# Fitting a minibinder to an aldolase surface

An arginine sits on a loop at the edge of this binding site, a positive charge beside helices rich in methionine and leucine. The target is a class II aldolase/adducin family protein from Carboxylicivirga, and the binder is a 75-residue minibinder with three helices.

Target sequence: MHKESWIKDKKEVAKWMRRLYKKGLTTSLGGNISMRLDDDLIGITASETDKGKIKAKGIAIVTMQGKVVDSSLKVSMETGMHLAIYKTRPDVKAIVHAHAPMGSLFVAMDREVNTHLLAEAYTILGQPGMAEYGAPGSKKLADKVALVSKTSNVILMKNHGVLAVGSSMLQAFDRIEVLENAAKMTVLTSMLNNKDELNNDQIAELKNLFG

Starting binder: SSRYFDDDDSGYTAEDRALLDEAIDEMLDELEEGYRRGELDNFNEFVYEILRKKRNGHRPSNSEYLETLRRVYRR

In silico complex, binder last:
Amino acid sequence: MHKESWIKDKKEVAKWMRRLYKKGLTTSLGGNISMRLDDDLIGITASETDKGKIKAKGIAIVTMQGKVVDSSLKVSMETGMHLAIYKTRPDVKAIVHAHAPMGSLFVAMDREVNTHLLAEAYTILGQPGMAEYGAPGSKKLADKVALVSKTSNVILMKNHGVLAVGSSMLQAFDRIEVLENAAKMTVLTSMLNNKDELNNDQIAELKNLFG
Amino acid sequence: SSRYFDDDDSGYTAEDRALLDEAIDEMLDELEEGYRRGELDNFNEFVYEILRKKRNGHRPSNSEYLETLRRVYRR
């Protein structure tokens, strides 16, 4: 019975999920992306779907209560986490959960991504939040991430991965990419400090070149 | 020990450096194809050039690091 308008929404979610995979920001079966369709519905990538080749048929329509309304697909076990965020943040229209290589290492290491090395990173990311460990797919994790989402648009989930919210798919996706770049910069600048101390002019030049 | 960090100078533990070495190796493998095709943006091109040198045993000085940045971003 359902409407052609969902087809366009599903195509968009699938397009962004394929892009996430192509950019090396997730594995073939990992990560998930959702988009708010209205106050009661989201479109979300299904579980057990090849994320590098996902198309509209791999996108489920789900109510805010967790009911799949348009397919026999298995929803992501992390659907509850997405729904908890959407309920907490009415302004959020898109969520990208990724296993970005460098950003995800900071959830395994007890270290922070430095968002103050690049002016763009601080502006786009703000202060990233950290959600304490919860089993993937659990209500405990969903509640922790939703709580952190009250004050952060980018969330590192301890020993799991990274997540960004946005008022659009582009904004949420850009936040993941900028986080990955900030993580790379954090690692690279730690290499600079091994031998020689940078003077203020060199630090300013580095910030200008990346900023 | 680490291909990319000197011991204790980085502020990372030995365990963190091992995780970073593995992640950097994987990232370089992913970037290699784009680098050869000329498809990398300036940031990733810089990342590839510096880290490929370190993978090959070269330890760029801070001056060399900054000169590489200037060259890649001024093209």
């Amino acid at each position: 019975m359902h409407k052609e308008s969902w087809i366009k929404d599903k195509k968009e979610v699938a397009k962004w999920m394929r892009r996430l995979y192509k950019k090396g920001l997730t594995t073939s079966l990992g990560g998930n992306i959702s988009m708010r369709l209205d106050d009661d519905l989201i479109g979300i990538t299904a579980s057990e779907t090849d994320k590098g080749k996902i198309k509209a048929k791999g996108i489920a329509i789900v109510t805010m209560q967790g009911k799949v309304v348009d397919s026999s697909l298995k929803v992501s076990m992390e659907t509850g986490m997405h729904l908890a965020i959407y309920k907490t943040r009415p302004d959020v229209k898109a969520i990208v959960h990724a296993h970005a290589p460098m950003g995800s290492l900071f959830v395994a290491m007890d270290r922070e991504v430095n968002t103050h090395l690049l002016a763009e990173a601080y502006t786009i990311l703000g202060q990233p939040g950290m959600a304490e460990y919860g089993a993937p797919g659990s209500k405990k994790l969903a509640d922790k991430v939703a709580l952190v989402s009250k004050t952060s648009n980018v969330i590192l989930m301890k020993n799991h991965g990274v997540l960004a919210v946005g008022s659009s798919m582009l904004q949420a996706f850009d936040r993941i990419e900028v986080l990955e770049n900030a993580a790379k910069m954090t690692v690279l600048t730690s290499m600079l400090n091994n031998k020689d101390e940078l003077n203020n002019d060199q630090i300013a030049e580095l910030k200008n070149l990346f900023g | 020990s680490s291909r990319y960090f000197d011991d204790d100078d980085s502020g990372y533990t030995a365990e963190d450096r091992a995780l970073l070495d593995e992640a950097i190796d994987e990232m370089l493998d992913e970037l290699e194809e784009g680098y050869r095709r000329g498809e990398l943006d300036n940031f990733n091109e810089f990342v590839y050039e510096i880290l490929r040198k370190k993978r090959n045993g070269h330890r760029p000085s801070n001056s060399e690091y900054l000169e590489t940045l200037r060259r890649v971003y001024r093209r």

The structures here are modeled, and every effect on binding is a prediction rather than a measurement. Each variant is compared with the parent sequence, meaning the best design up to that point.

## The third helix and the arginine edge

The first variant pairs Arg70Phe with Tyr73Val in the binder's third helix. Arg70 forms a salt bridge with target Glu205, and Tyr73 rests against target Leu209 and Phe210. Computed binding goes down. The variant cannot be placed reliably, but losing either the charge pair or the ring's broad surface could be responsible.

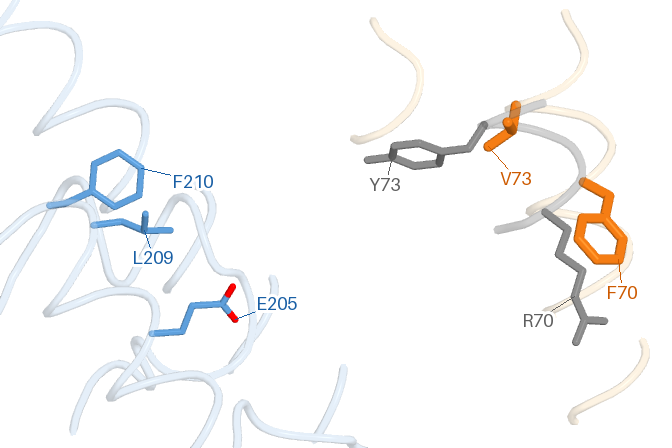
Arg70Phe and Tyr73Val, with old side chains in gray, new ones in orange, and target Glu205, Leu209 and Phe210 in blue. Each close-up shows one of several predicted models, with close polar atoms joined by dashes; some don't hold up in repeat predictions, and the text doesn't count them.

Tyr12Phe and Leu20Ile alter a loop tyrosine lying against target Met109, Arg111 and Ser190, and a first-helix leucine touching target Met109 and Val187. The pair is predicted to be harmless, though no improvement, so the parent stays. Both replacements keep those contacts, and Ile20 adds target Leu105. The tyrosine hydroxyl seems dispensable here.

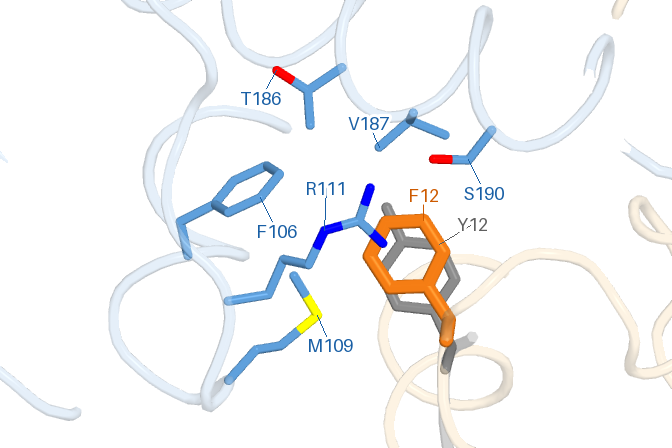
Tyr12Phe among target Phe106, Met109, Arg111 and Ser190.

Phe46Asp changes a second-helix ring that meets target Leu188, while Leu66Val shortens a side chain touching target Gln202 and Leu206. This variant is predicted to bind worse, and its position on the target is uncertain. Burying a charge beside leucine is probably costly, although valine's shorter reach may also matter.

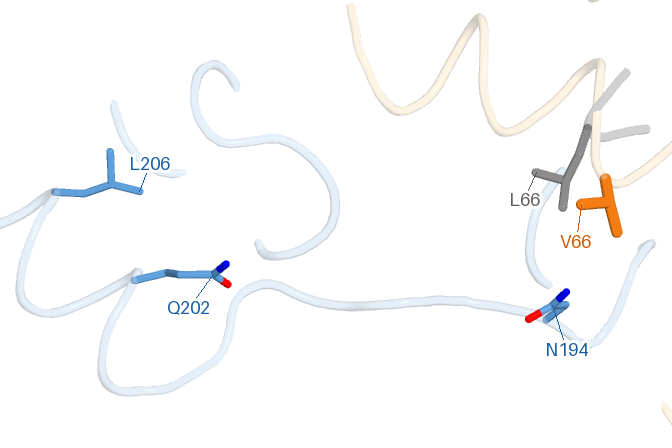
Leu66Val near target Asn194, Gln202 and Leu206.

Next come Ala23Tyr, where alanine touches target Leu105, and Tyr73Arg, where the ring covers target Leu209 and Phe210. Predicted affinity is about unchanged, and neither swap is kept. Tyr23 still meets target Leu105, Arg73 retains only target Leu209, and binder Asp16 gains a salt bridge to target Arg111. Arginine's long carbon stem may partly stand in for the ring.

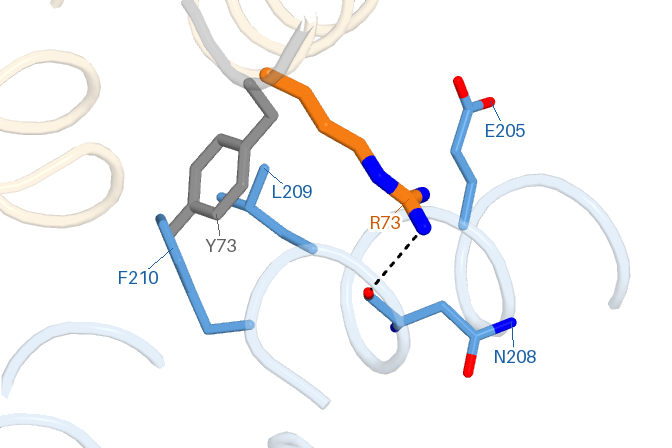
Tyr73Arg beside target Glu205, Leu209 and Phe210.

Phe5Val and Tyr12Asn both lie in the binder's opening loop, where Phe5 leans on target Val187 and Met191, and Tyr12 on target Met109, Arg111 and Ser190. The result is a predicted loss, with no dependable model of the complex. The loop may need large rings to cover this surface, but the two effects cannot be separated.

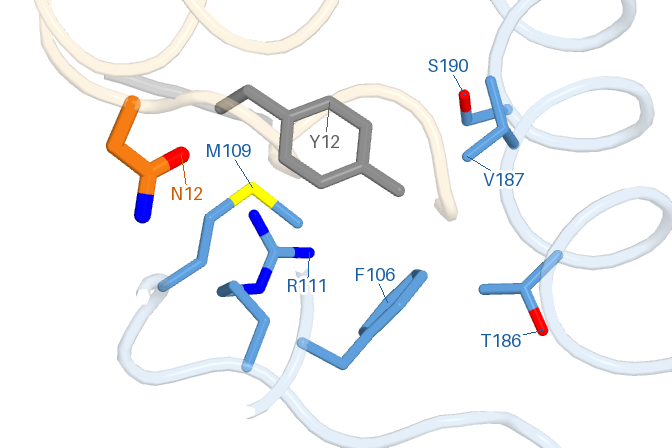
Tyr12Asn, with the variant laid onto the earlier design's pose, near target Met109, Arg111 and Ser190.

## The polar rim and the leucine patch

Asp16Glu lengthens a first-helix acid that touches target Met109. Alongside it, Asn62Lys replaces a third-helix residue that contacts target Leu192 and Leu198 and hydrogen-bonds to the backbone of target Asp196. Predicted affinity increases, and both swaps enter the parent sequence. Glu16 keeps its contact and forms a salt bridge with target Arg111, while Lys62 only grazes the surface. Glutamate's extra reach is a plausible cause, though it is not tested alone.

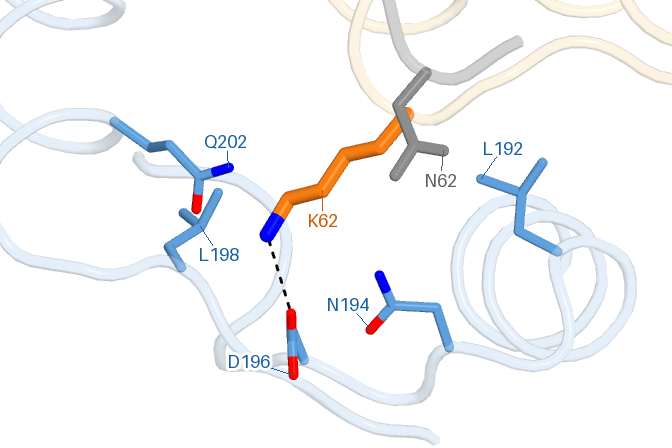
Asn62Lys near target Leu192, Asp196, Leu198 and Gln202.

Tyr65Phe removes the hydroxyl from a third-helix ring resting on target Leu192. Computed binding goes up sharply, and the swap is carried forward. Phe65 touches target Leu188 as well as Leu192, while binder Ile24 gains target Val187 and binder Phe46 gains target Met185. A buried hydroxyl gives up its bonds to water, so removing it probably lets the ring settle more easily among the leucines.

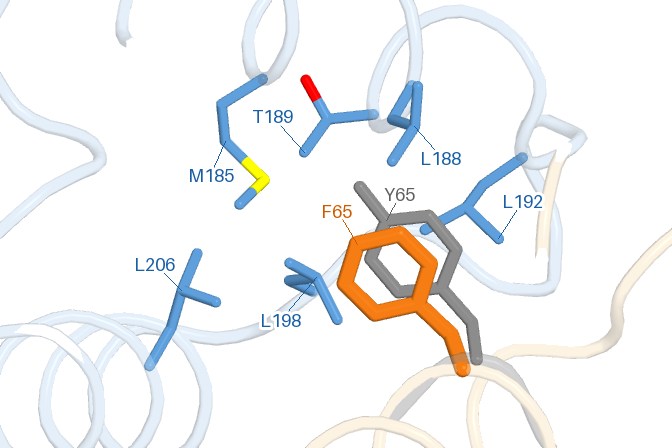
Tyr65Phe among target Met185, Leu188, Thr189, Leu192 and Leu206.

Glu16Pro and Arg70Ser replace the binder's salt-bridge partners for target Arg111 and Glu205, respectively. A large predicted loss follows, and no trustworthy placement emerges. Neither new residue can make a charge pair, and proline may also disturb the first helix.

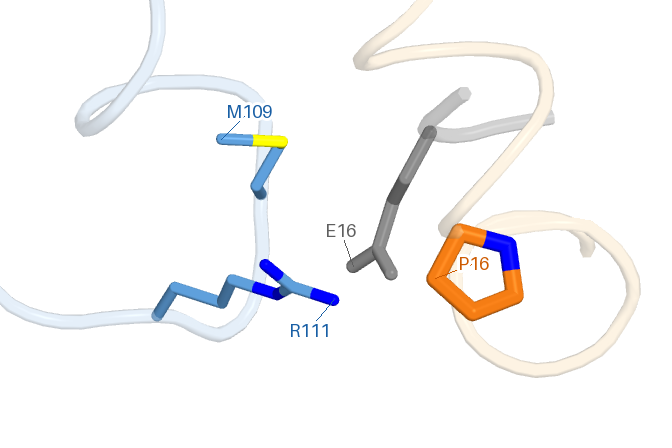
Glu16Pro beside target Met109 and Arg111.

In the current parent, Tyr12 hydrogen-bonds to target Ser190 in addition to its ring contacts, and Phe65 sits on target Leu188 and Leu192. With Tyr12Gln and Phe65Y­-to-tyrosine reversal, written Phe65Tyr, the design is predicted to bind much worse, and its contacts are uncertain. Restoring the hydroxyl at position 65 undoes a large predicted gain and could explain this, although the missing loop ring may contribute.

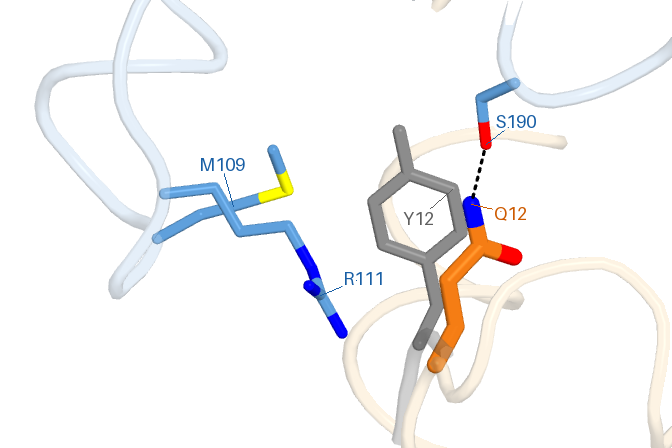
Tyr12Gln near target Met109, Arg111 and Ser190.

Ser61Arg changes a loop residue that just brushes target Leu192 and Asp196, and Arg74Ile changes a third-helix residue with no consistent partner. Predicted affinity decreases steeply. Neither replacement holds a target contact, and binder Phe43 and Phe46 both lose target Phe210. An indirect shift in packing is possible, but contacts at the swapped positions do not explain so large an effect.

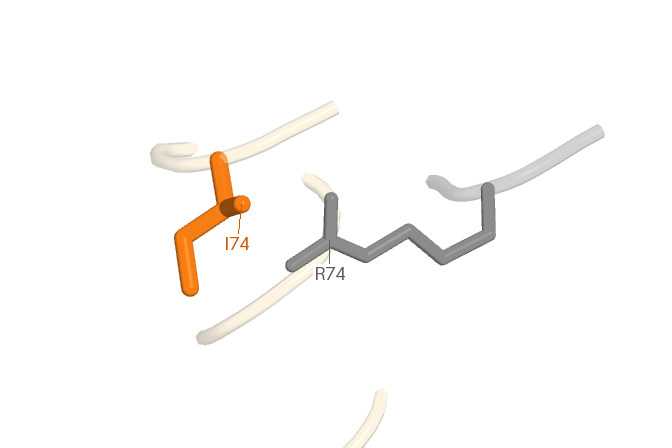
Arg74Ile, with the old binder laid onto the new pose and no target residue close enough to draw.

## The central helical face and its flanks

Phe65Val puts a small, branched side chain in place of the ring on target Leu188 and Leu192. The swap is predicted to be harmful. Val65 makes no lasting contact, and binder Ile24 and Phe46 lose the partners they gained with Phe65. Being nonpolar is apparently not enough here, since the side chain must also reach the target.

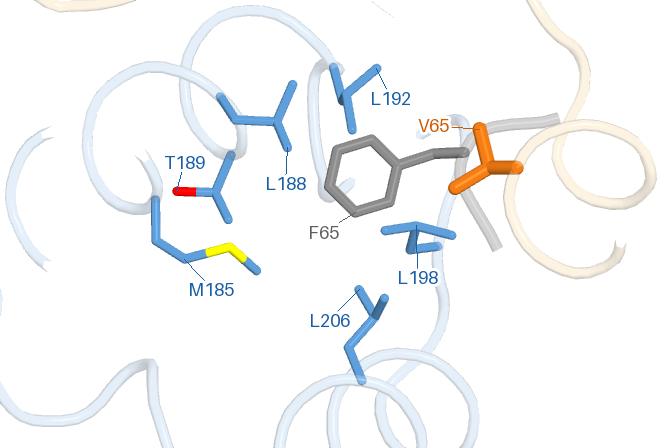
Phe65Val with target Met185, Leu188, Leu192 and Leu206.

Leu19Ile reshapes a side chain that skims target Leu105 and Met109, while Asn44Tyr replaces the second-helix amide that hydrogen-bonds to target Lys184. Computed binding goes down a long way, leaving no reliable arrangement to inspect. A bulky ring may be unable to reproduce that compact hydrogen bond, though isoleucine could also strain the first helix.

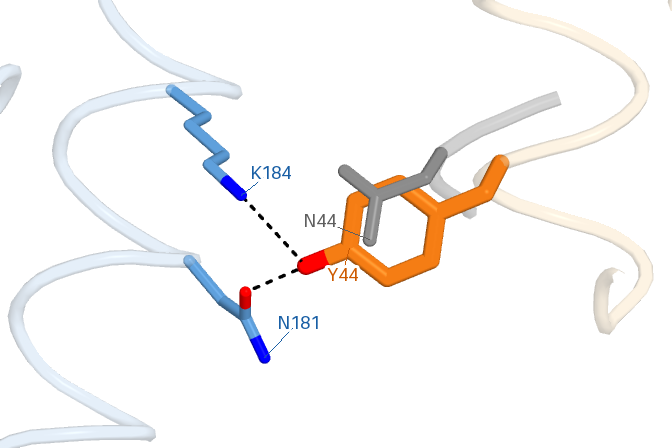
Asn44Tyr beside target Asn181 and Lys184.

Tyr12Phe returns, now with Phe46Arg. The parent's Tyr12 meets target Met109, Arg111 and Ser190, and its Phe46 meets target Met185, Leu188 and Phe210. The predicted loss is large. Phe12 lacks the hydrogen bond but keeps the packing and adds target Phe106, whereas Arg46 finds no stable partner and binder Phe43 loses target Leu118 and Phe210. Because Tyr12Phe appears tolerated in the earlier pairing, a charge in the nonpolar center is the likelier cause.

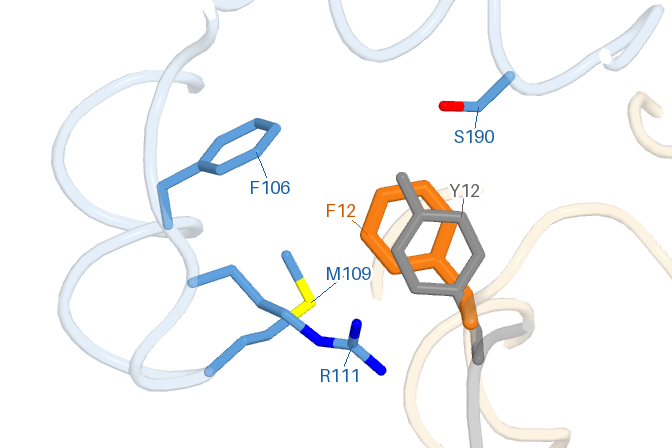
Tyr12Phe against target Phe106, Met109, Arg111 and Ser190.

Asp7Tyr alters a loop position with no regular target contact, and Lys62Pro replaces a lysine that in this parent lies along target Asp196, Leu198 and Gln202. The variant is predicted to bind better and becomes the parent sequence. Tyr7 remains unengaged and Pro62 rests on target Leu198, while binder Phe65 adds target Met185 and binder Leu66 adds target Leu206. Proline may steady the start of the third helix, but neither swap is isolated.

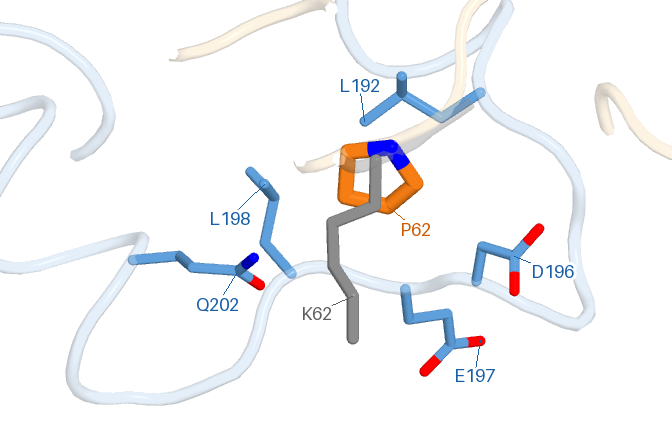
Lys62Pro near target Asp196, Leu198 and Gln202.

Ser2Arg changes another loop residue without a settled partner, and Lys54Val shortens a second-helix side chain touching target Met191. Computed binding holds about level, so the parent is retained. Arg2 finds no partner either, Val54 keeps the methionine contact, and binder Pro60 gains a backbone hydrogen bond with target Asn193. Position 54 seems to offer carbon surface more than charge.

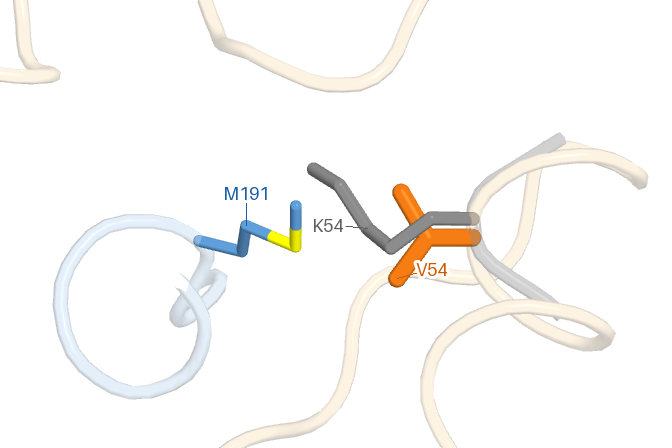
Lys54Val beside target Met191.

## The whole interface

The best design overall carries Asp7Tyr, Asp16Glu, Asn62Pro and Tyr65Phe, and it is predicted to bind far better than the start.

Final binder: SSRYFDYDDSGYTAEERALLDEAIDEMLDELEEGYRRGELDNFNEFVYEILRKKRNGHRPSPSEFLETLRRVYRR

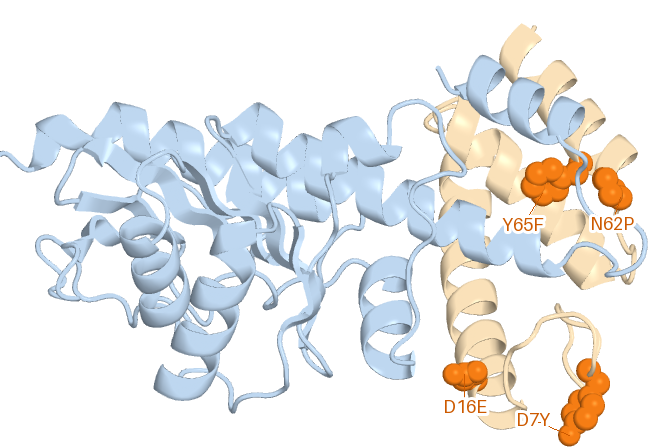
The final complex, with the target in pale blue, the binder in pale orange, and side chains that differ from the start as orange spheres.

The predictions favor large nonpolar side chains over target Met185, Leu188, Leu192 and Phe210. The firmest evidence is at binder position 65, where phenylalanine is preferred to both tyrosine and valine. Paired swaps suggest keeping Phe46 and Leu66 as well, along with rings at loop positions 5 and 12.

Around that center, the favored binder offers Glu16 to target Arg111, Asn44 to target Lys184 and Arg70 to target Glu205, with Pro62 against target Leu198, although none of these is tested alone. Binder positions 20, 23, 54 and 73 look more forgiving. The models argue against a charge at 46, a hydroxyl or short side chain at 65, bulk at 44, and removing the flanking salt bridges together.